The starting design is an antibody Fv, a VH and a VL domain, set against the DUF7660 domain-containing protein from Bacillaceae, a small and markedly acidic domain. Every structure and every binding outcome described here is inferred by computation, and none has been measured. Residues are numbered sequentially along each chain.

Target sequence: MEIESIKSKEELISFIDNLMDDLVTNQTEWENLTLGDYLEAIKGWVEDTNSLPSNPNWTTIAKILMAGKFYE

Starting design: VH: EVQLVESGGGVVQPGRSLRLSCAASEFTSSSDGEHWVRQAPGKGLEWVALIVGAEGNKYYADSVKGRFTISRDNSKNTLYLQMNSLRAEDTAVYYCARRGRVNGVWLGVGGVWGQGTTVTVSS VL: EIVMTQSPAFMSATPGDKVNISCKASQDVLDWLNWYQQKPGEAAIFIIQEASSLLPGISPRFSGSGYGTDFTLTINNIESEDAAYYFCLQIMSPQKTFGGGTKVEIK

Computed backbone of the complex, before any changes:
């Protein structure tokens, strides 16, 4: 699912379902496989990114969750 | 501000081994990804390896998988690349890279690079 | 590995030109695509984060665009100091991959 298209609660729920499925079916593409590493990746991305709006929205939440997968 | 300095390069014969080091000027989180990137003479950049996460998950380019091993010693703020079974095509300048802070601004993946160390593999 | 194809491999520009460099991914990388500039004899420097975010201290003549598989780095009003190698890097896969690079020369 394209992150830019996530504009509602319902689309975010679907995104999370897809992310959970991806963790099971595509785990070799995940850099962060423990909860600690996942949360640390989110923190690092929030520190580094210039793409977060001043008023977070549904798309913002999806980007944060995706960053936990592969950010370093 | 973090600075990276690579060392351990040299001239070696094919089939031999070398170990590269990358010293960081300050300790950073073990979750942060640390990378080796190389550039053959007159060629583009090639990503080589990544170590990331508290457990030290390791990833390699297909061109080096099985021959190179990335590792780190967090007590020494040092990243390593063990290069075995070296081939002529491994001849390159090797850089380490990571996220880091420059002039008060966090730079993301590949934001901070060392100056490189040269590896030459020739008979 | 995700293959990143840059074009052109080489270009020559005149000061003041607008230059576009293309980077195409073999798989969807969303906006997880960085751009780097490398001058001869130097390490690369980070110029564009996440397809379009210009890093602090980088000239506003640089901009980036694209999403998914097709990306463009644009240099407006190119200057002699912009002569360099330019690389895209996808960071979505653990196996990171650079594009082949674009060498930009200024006449």
């Amino acid at each position: 699912m394209e992150i830019e298209s996530i504009k509602s609660k319902e689309e975010l729920i679907s995104f999370i379902d897809n992310l959970m499925d991806d963790l099971v079916t595509n785990q070799t593409e995940w850099e962060n496989l423990t909860l600690g590493d996942y949360l640390e990746a989110i923190k690092g991305w929030v520190e580094d990114t210039n793409s977060l709006p001043s008023n977070p929205n549904w798309t913002t939440i999806a980007k944060i969750l995706m960053a936990g997968k592969f950010y370093e | 501000e973090v600075q990276l300095v690579e060392s351990g390069g040299g001239v070696v014969q094919p089939g031999r081994s070398l170990r590269l080091s990358c010293a960081a000027s300050e300790f950073t989180s073990s979750s942060d990804g640390e990378h080796w990137v190389r550039q053959a003479p007159g060629k583009g950049l090639e990503w080589v390896a990544l170590i990331v996460g508290a457990e030290g998950n390791k990833y390699y380019a297909d061109s080096v998988k099985g021959r190179f091993t990335i590792s780190r010693d967090n007590s020494k703020n040092t990243l390593y690349l063990q290069m075995n079974s070296l081939r002529a095509e491994d001849t390159a300048v090797y850089y380490c890279a990571r996220r880091g802070r420059v002039n008060g601004v966090w730079l993301g993946v590949g934001g901070v690079w060392g100056q490189g160390t040269t590896v030459t593999v020739s008979s | 590995e995700i293959v990143m194809t840059q074009s052109p491999a080489f270009m020559s520009a005149t000061p003041g030109d607008k230059v576009n460099i293309s980077c195409k991914a073999s798989q969807d990388v969303l906006d997880w695509l960085n751009w780097y500039q490398q001058k001869p004899g130097e390490a690369a420097i980070f110029i564009i984060q996440e397809a379009s975010s210009l890093l602090p201290g980088i000239s506003p003549r640089f901009s980036g665009s694209g999403y998914g598989t097709d990306f463009t780095l644009t240099i407006n009003n190119i200057e002699s100091e912009d002569a360099a190698y330019y690389f895209c890097l996808q960071i979505m896969s653990p196996q990171k991959t650079f594009g082949g690079g674009t060498k930009v020369e200024i006449k």

In the modelled complex, both chains contact the target. VH faces much of its acidic surface. In CDR-H1, S29 hydrogen-bonds to target E40, S31 packs on the same residue, and H35 hydrogen-bonds to target E72. In CDR-H2, L50 and V52 pack on E72, the backbone of A54 hydrogen-bonds to D37, and the side chains of N57 and Y59 reach the backbones of E31 and W30. In CDR-H3, R99 forms salt bridges with E47 and D48, W106 packs on E47, and V109 packs on Y71 and E72. VL covers a more mixed surface. L30 packs on I3, W32 lies on W45, A67 and F70, and D31 pairs with K63 although E4, a like charge, is close by. E50 hydrogen-bonds to W45, T49 and S51, and K96 forms salt bridges with E31 and E72. This design is the first reference. Each mutant below is compared with the reference of its moment, which changes only where stated.

The first mutant carries the VL substitution Q95S in CDR-L3. Its affinity is predicted to be retained from the reference, which stays in place. Q95 makes no steady contact with the target, and neither does the shorter S95. The unchanged prediction is therefore unsurprising, since a polar residue replaces another at a position that does not engage the target.

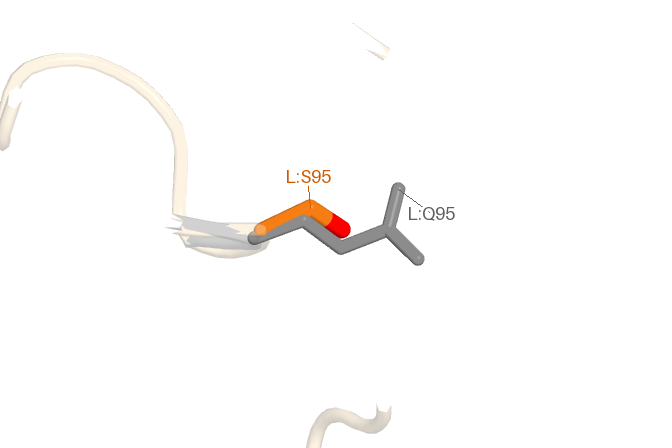
Close-up of VL Q95S, with the old side chain in gray and the new one in orange; no target residue, which would be blue, is close enough to be drawn. Throughout, dashed lines are the polar contacts of just the one model drawn; only those that persist from model to model count as bonds in the text.

The second mutant carries VH S29G in CDR-H1. It seems, from the prediction, to bind the target about as strongly as the reference, which is kept. S29 hydrogen-bonds to target E40, whereas G29 has no side chain and makes no steady contact. The loss carries no visible penalty, which suggests that this single polar contact contributes little.

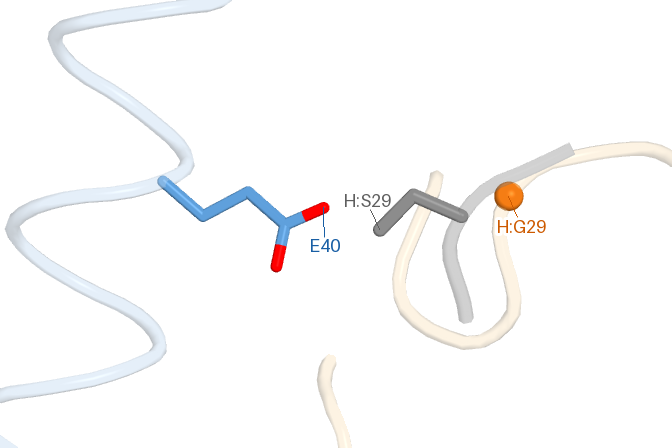
Close-up of VH S29G beside target E40.

The third mutant combines VH D32F, in CDR-H1, with VL P94L, in CDR-L3. In D32F+P94L the interaction with the target is predicted to be preserved, and the reference stands. D32 only grazes target E72, and F32 finds no steady contact. P94 packs on E29 and E31, while L94 keeps only E31. Elsewhere, VL W32 now packs on K63 and VL I91 on Y71, but the hydrogen bonds of VH N57, VH Y59 and VL S93 disappear. Gains and losses may offset each other, though the contacts do not settle this, nor do they separate the two substitutions.

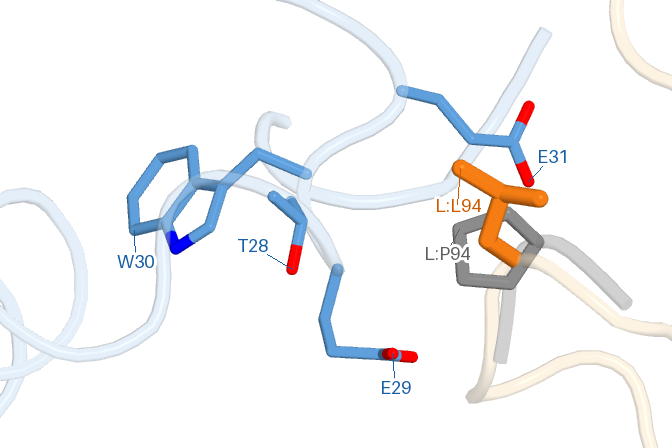
Close-up of VL P94L with target residues T28, E29, W30 and E31.

The fourth mutant carries VH L107K in CDR-H3. The bottom line is binding predicted to be unaffected, with no change of reference. L107 lies at the margin of target D48, and K107 makes no steady contact at all, so the added positive charge finds no acidic partner. The model also loses the packing of VH V109 on Y71, that of VL L30 on I3, and the salt bridge between VL D31 and K63. The contacts do not explain why these losses leave the prediction level.

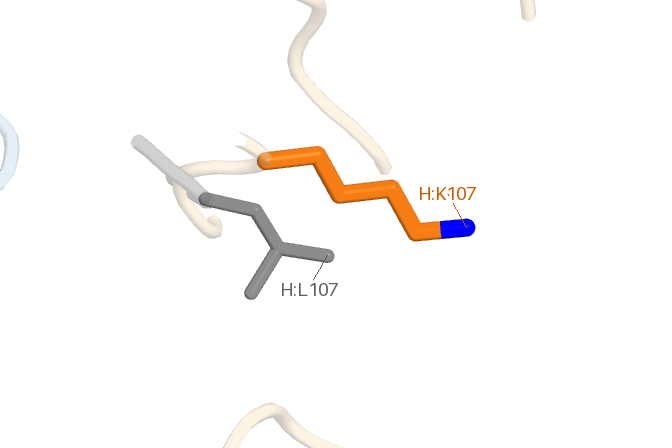
Close-up of VH L107K, with no target residue close enough to be drawn.

The fifth mutant carries VL I91M in CDR-L3. Once evaluated, it is predicted to bind as strongly as the reference, which remains. I91 sits at the edge of target E31 and F70, and M91 touches the same two residues, and E72, just as lightly. The backbone of VH V109 gains a hydrogen bond to Y71, while VL D31 loses its salt bridge with K63. Exchanging one hydrophobic side chain for another probably alters little where contact is so slight.

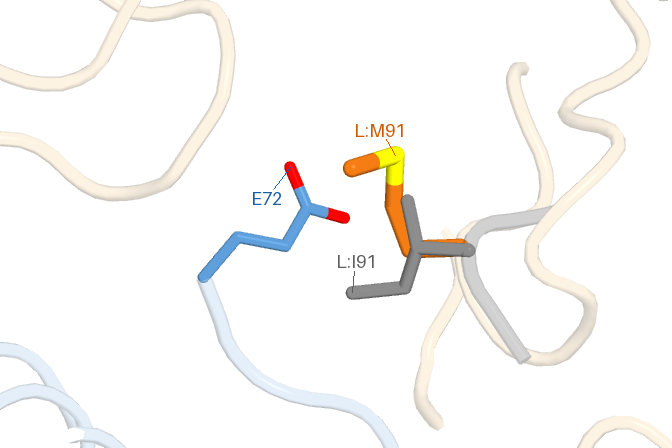
Close-up of VL I91M beside target E72.

The sixth mutant pairs two VH substitutions, G33S in CDR-H1 and G53E in CDR-H2. Predicted affinity is diminished versus the reference, and neither substitution is carried forward. In the reference, G33 lies against target E72 and G53 against D37, each only in passing. The model of the mutant is too uncertain for its new contacts to be read. One possible reason is that E53 brings a negative charge towards an acidic surface, but the two substitutions come together and either could be responsible.

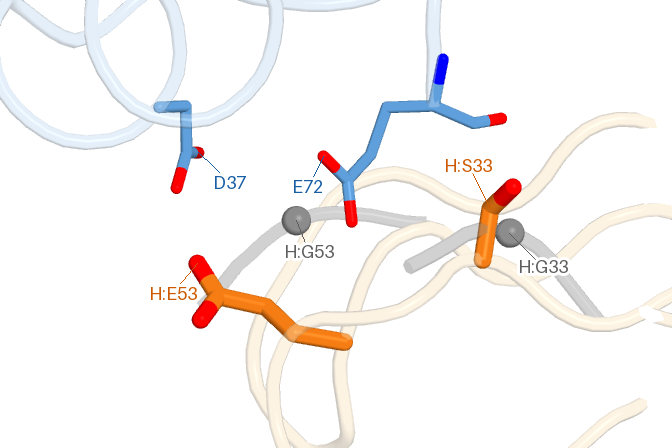
Close-up of VH G33S and G53E with target residues D37 and E72.

The seventh mutant carries VH V109T in CDR-H3. It seems to bind the target about as strongly as the reference, again as a prediction, and the reference is unchanged. V109 packs on Y71 and E72; T109 gives up Y71 but adds a hydrogen bond to E72, on which it still packs. Around it, VH S31 gains a hydrogen bond to D37, VH V52 packs on E31 and VL I91 on F70, while VH L50 leaves E72. A polar contact plausibly compensates here for a hydrophobic one.

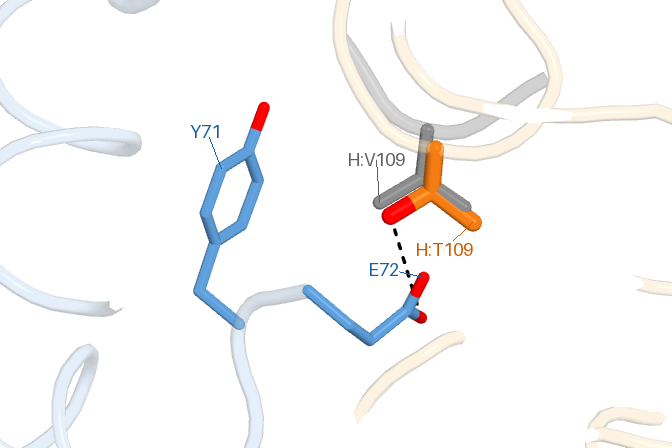
Close-up of VH V109T with target residues Y71 and E72.

The eighth mutant carries VH A54R in CDR-H2. Its interaction with the target is predicted to be preserved, and A54 stays in the reference. The backbone of residue 54 hydrogen-bonds to D37 before and after, and R54 adds a salt bridge with E40, while neighbouring VH E55 comes to pack on T34. Judged by contacts alone, the mutant looks richer than the reference, and nothing in them explains why the prediction does not rise.

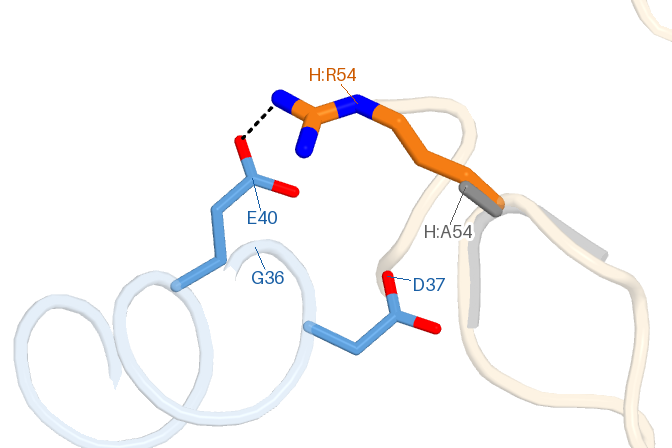
Close-up of VH A54R with target residues G36, D37 and E40.

The ninth mutant carries VH S31N in CDR-H1. The bottom line is that binding is expected to be unaffected, and the reference holds. S31 packs on target E40, and N31 does the same. Both side chains are small, polar and uncharged, which fits the level prediction.

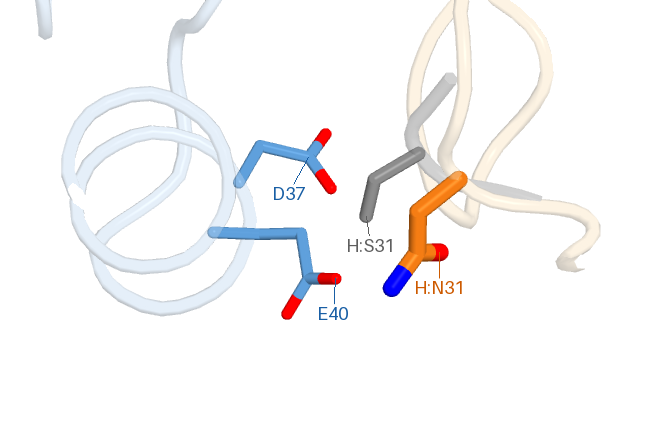
Close-up of VH S31N with target residues D37 and E40.

The tenth mutant carries VH Y59R in CDR-H2. It is predicted to bind as strongly as the reference, which again stays. The side chain of Y59 hydrogen-bonds to the backbone of W30 and packs on E31. R59 keeps the hydrogen bond but loses the packing, and despite its charge it forms no salt bridge with E31. The retained hydrogen bond may be the more useful part of this contact.

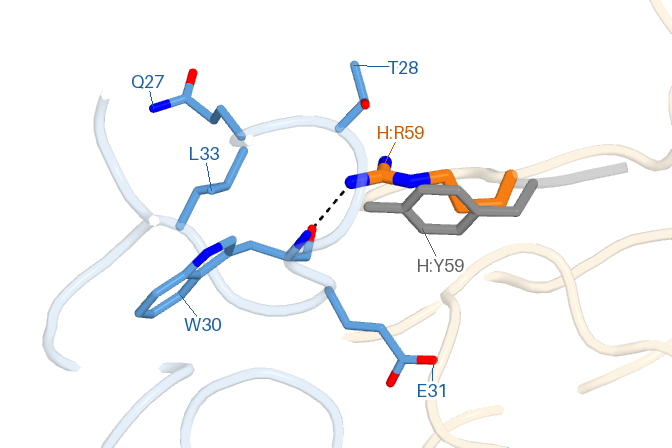
Close-up of VH Y59R with target residues Q27, T28, W30, E31 and L33.

The eleventh mutant carries VH V52R, also in CDR-H2. Predicted affinity is improved over the reference, so R52 is carried forward and the mutant becomes the new reference. V52 only packs on E72. R52 keeps that packing and adds a salt bridge with E40, a hydrogen bond to N32 and another to the backbone of D37. VL I91 also comes to pack on Y71, while VH N57 loses its hydrogen bond to the backbone of E31. The likely reason is charge: a long, positive side chain replaces a neutral one among acidic residues.

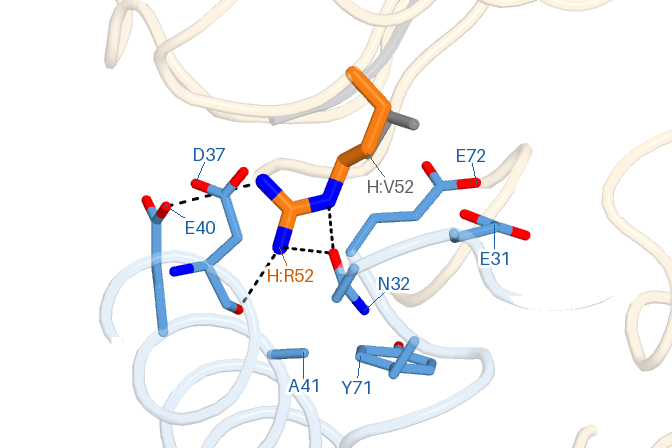
Close-up of VH V52R with target residues E31, N32, D37, E40, A41, Y71 and E72.

The twelfth mutant adds VH W106R, in CDR-H3, to this reference. It seems to bind the target far more strongly than the reference, according to the prediction, and R106 is carried forward alongside R52. W106 packs on E47 alone. R106 packs on both E47 and D48 and forms salt bridges with both, and the backbone of VH V109 gains a hydrogen bond to Y71. The inference is again one of charge, since the aromatic side chain cannot neutralise the two acids and arginine can.

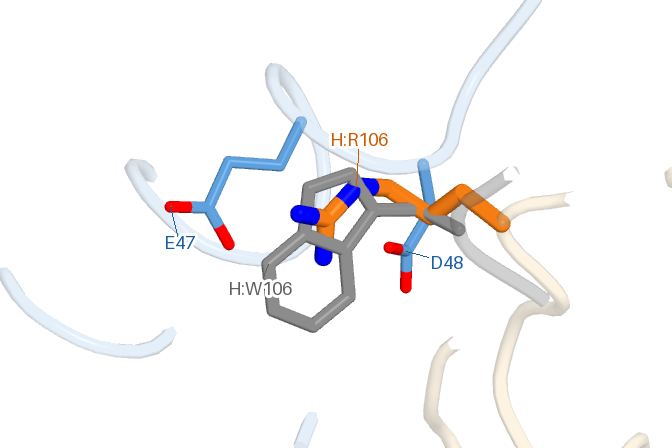
Close-up of VH W106R with target residues E47 and D48.

The thirteenth mutant carries VH N57Y in CDR-H2. Its interaction with the target is predicted to be weakened, and N57 is retained in the reference. N57 by now only skims E31 and L33. Y57 packs on L33, but the salt bridge between VH R52 and E40 disappears. The bulkier aromatic residue may disturb its arginine neighbour, at a cost that the new hydrophobic contact does not repay.

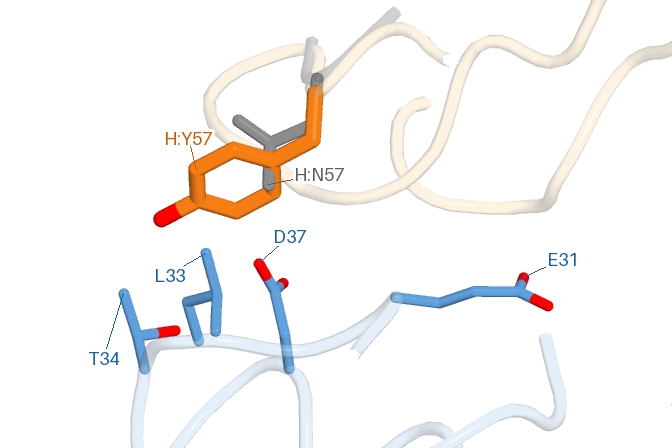
Close-up of VH N57Y with target residues E31, L33, T34 and D37.

The fourteenth mutant joins VH A54P, in CDR-H2, to VL E50I, in CDR-L2. The bottom line is much poorer predicted binding, and neither substitution is kept. The backbone of A54 hydrogen-bonds to D37; P54 instead packs on T34. E50 hydrogen-bonds to W45, T49 and S51 and packs on W45, whereas I50 only packs, on T49 and Y71. The whole pose shifts: VH R52 now pairs with E31 and reaches the backbone of Y71, and VH Y59 reaches that of T28, while VH S29 loses E40 and VH L50 loses E72. The loss of polar contacts is a plausible cause, but the share of each substitution cannot be separated.

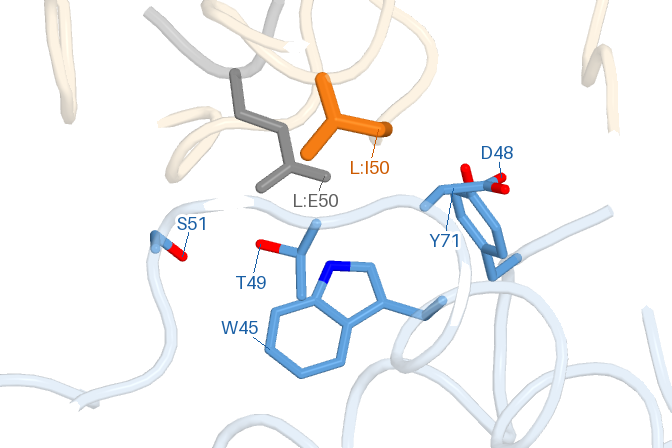
Close-up of VL E50I with target residues W45, D48, T49, S51 and Y71.

The fifteenth mutant carries VH S30N in CDR-H1. Evaluated against the reference, it is predicted to bind equally strongly, and the reference does not change. Neither S30 nor N30 makes a steady contact with the target, so a modest change between polar side chains has little to act on.

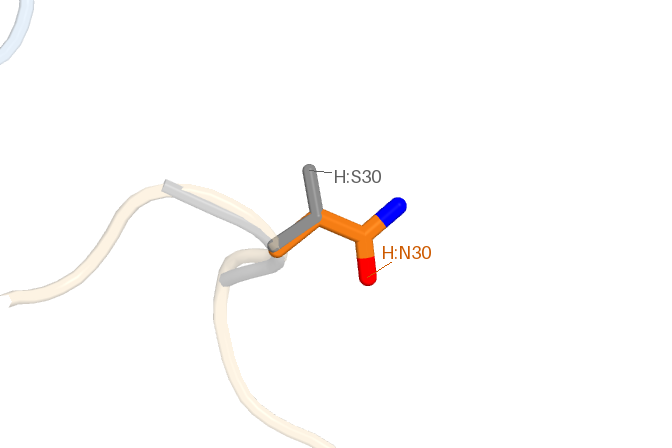
Close-up of VH S30N, with no target residue close enough to be drawn.

The sixteenth mutant combines two VL substitutions, W32F in CDR-L1 and M92I in CDR-L3. Predicted affinity is improved over the reference, and both are carried forward. W32 packs on W45, K63 and F70, and F32 packs on the same three; M92 and I92 both pack on F70. The only other change is a loss, that of the hydrogen bond from VL E50 to S51. The contacts therefore do not explain the gain, and it cannot be assigned to either substitution.

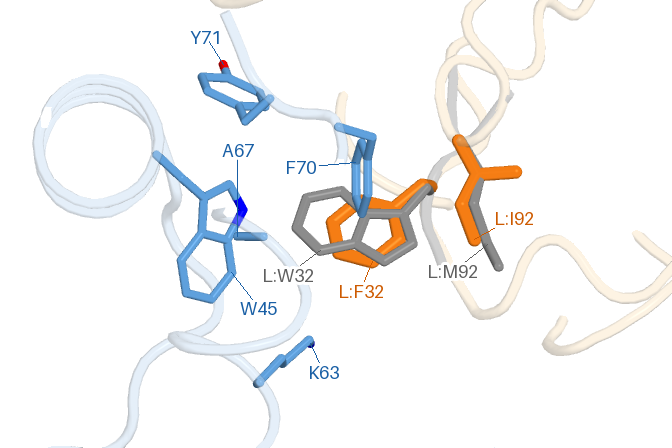
Close-up of VL W32F and M92I with target residues W45, K63, A67, F70 and Y71.

The last reference is thus the best design overall. It carries V52R and W106R in VH and W32F and M92I in VL, and it is predicted to bind far more strongly than the starting design.

Final design: VH: EVQLVESGGGVVQPGRSLRLSCAASEFTSSSDGEHWVRQAPGKGLEWVALIRGAEGNKYYADSVKGRFTISRDNSKNTLYLQMNSLRAEDTAVYYCARRGRVNGVRLGVGGVWGQGTTVTVSS VL: EIVMTQSPAFMSATPGDKVNISCKASQDVLDFLNWYQQKPGEAAIFIIQEASSLLPGISPRFSGSGYGTDFTLTINNIESEDAAYYFCLQIISPQKTFGGGTKVEIK

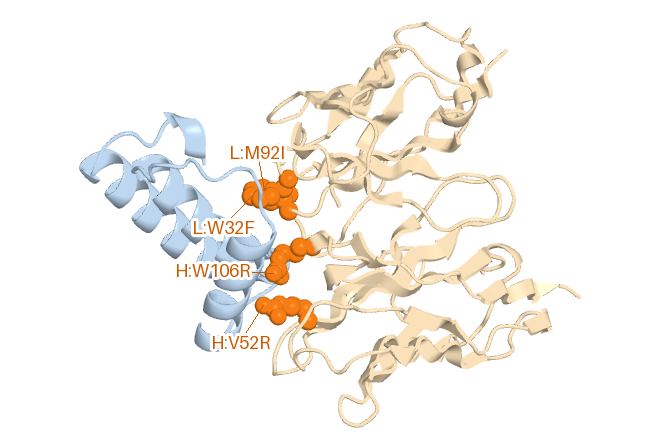
The whole final complex, with the target in pale blue, the binder in pale orange and the side chains that differ from the start as orange spheres.

Taken together, the predictions favor a binder that answers this target's acidic surface with well-placed positive charge. Two VH positions stand out. Position 52 calls for a long, basic side chain that can reach E40 and the backbone of D37, and position 106 for one that can pair with E47, next to D48. VH R99 and VL K96 form salt bridges of the same kind, though neither is varied here. Charge alone is not enough: L107K finds no partner, and A54R gains a salt bridge without any predicted benefit.

On the VL side, the predictions favor hydrophobic side chains against W45 and F70, aromatic at position 32 and aliphatic at position 92, although F32 and I92 are tested only as a pair. VL E50 is best left polar and the backbone hydrogen bond of VH A54 intact, with the reservation that E50I and A54P also fail together. A large aromatic residue at VH 57 is to be avoided beside R52, as is the pairing of G33S with G53E, whose separate effects remain unknown. Several positions tolerate the changes tried, namely VH 29, 30, 31, 59, 107 and 109 and VL 91 and 95, so the predictions offer little reason to expect gains from similar substitutions there.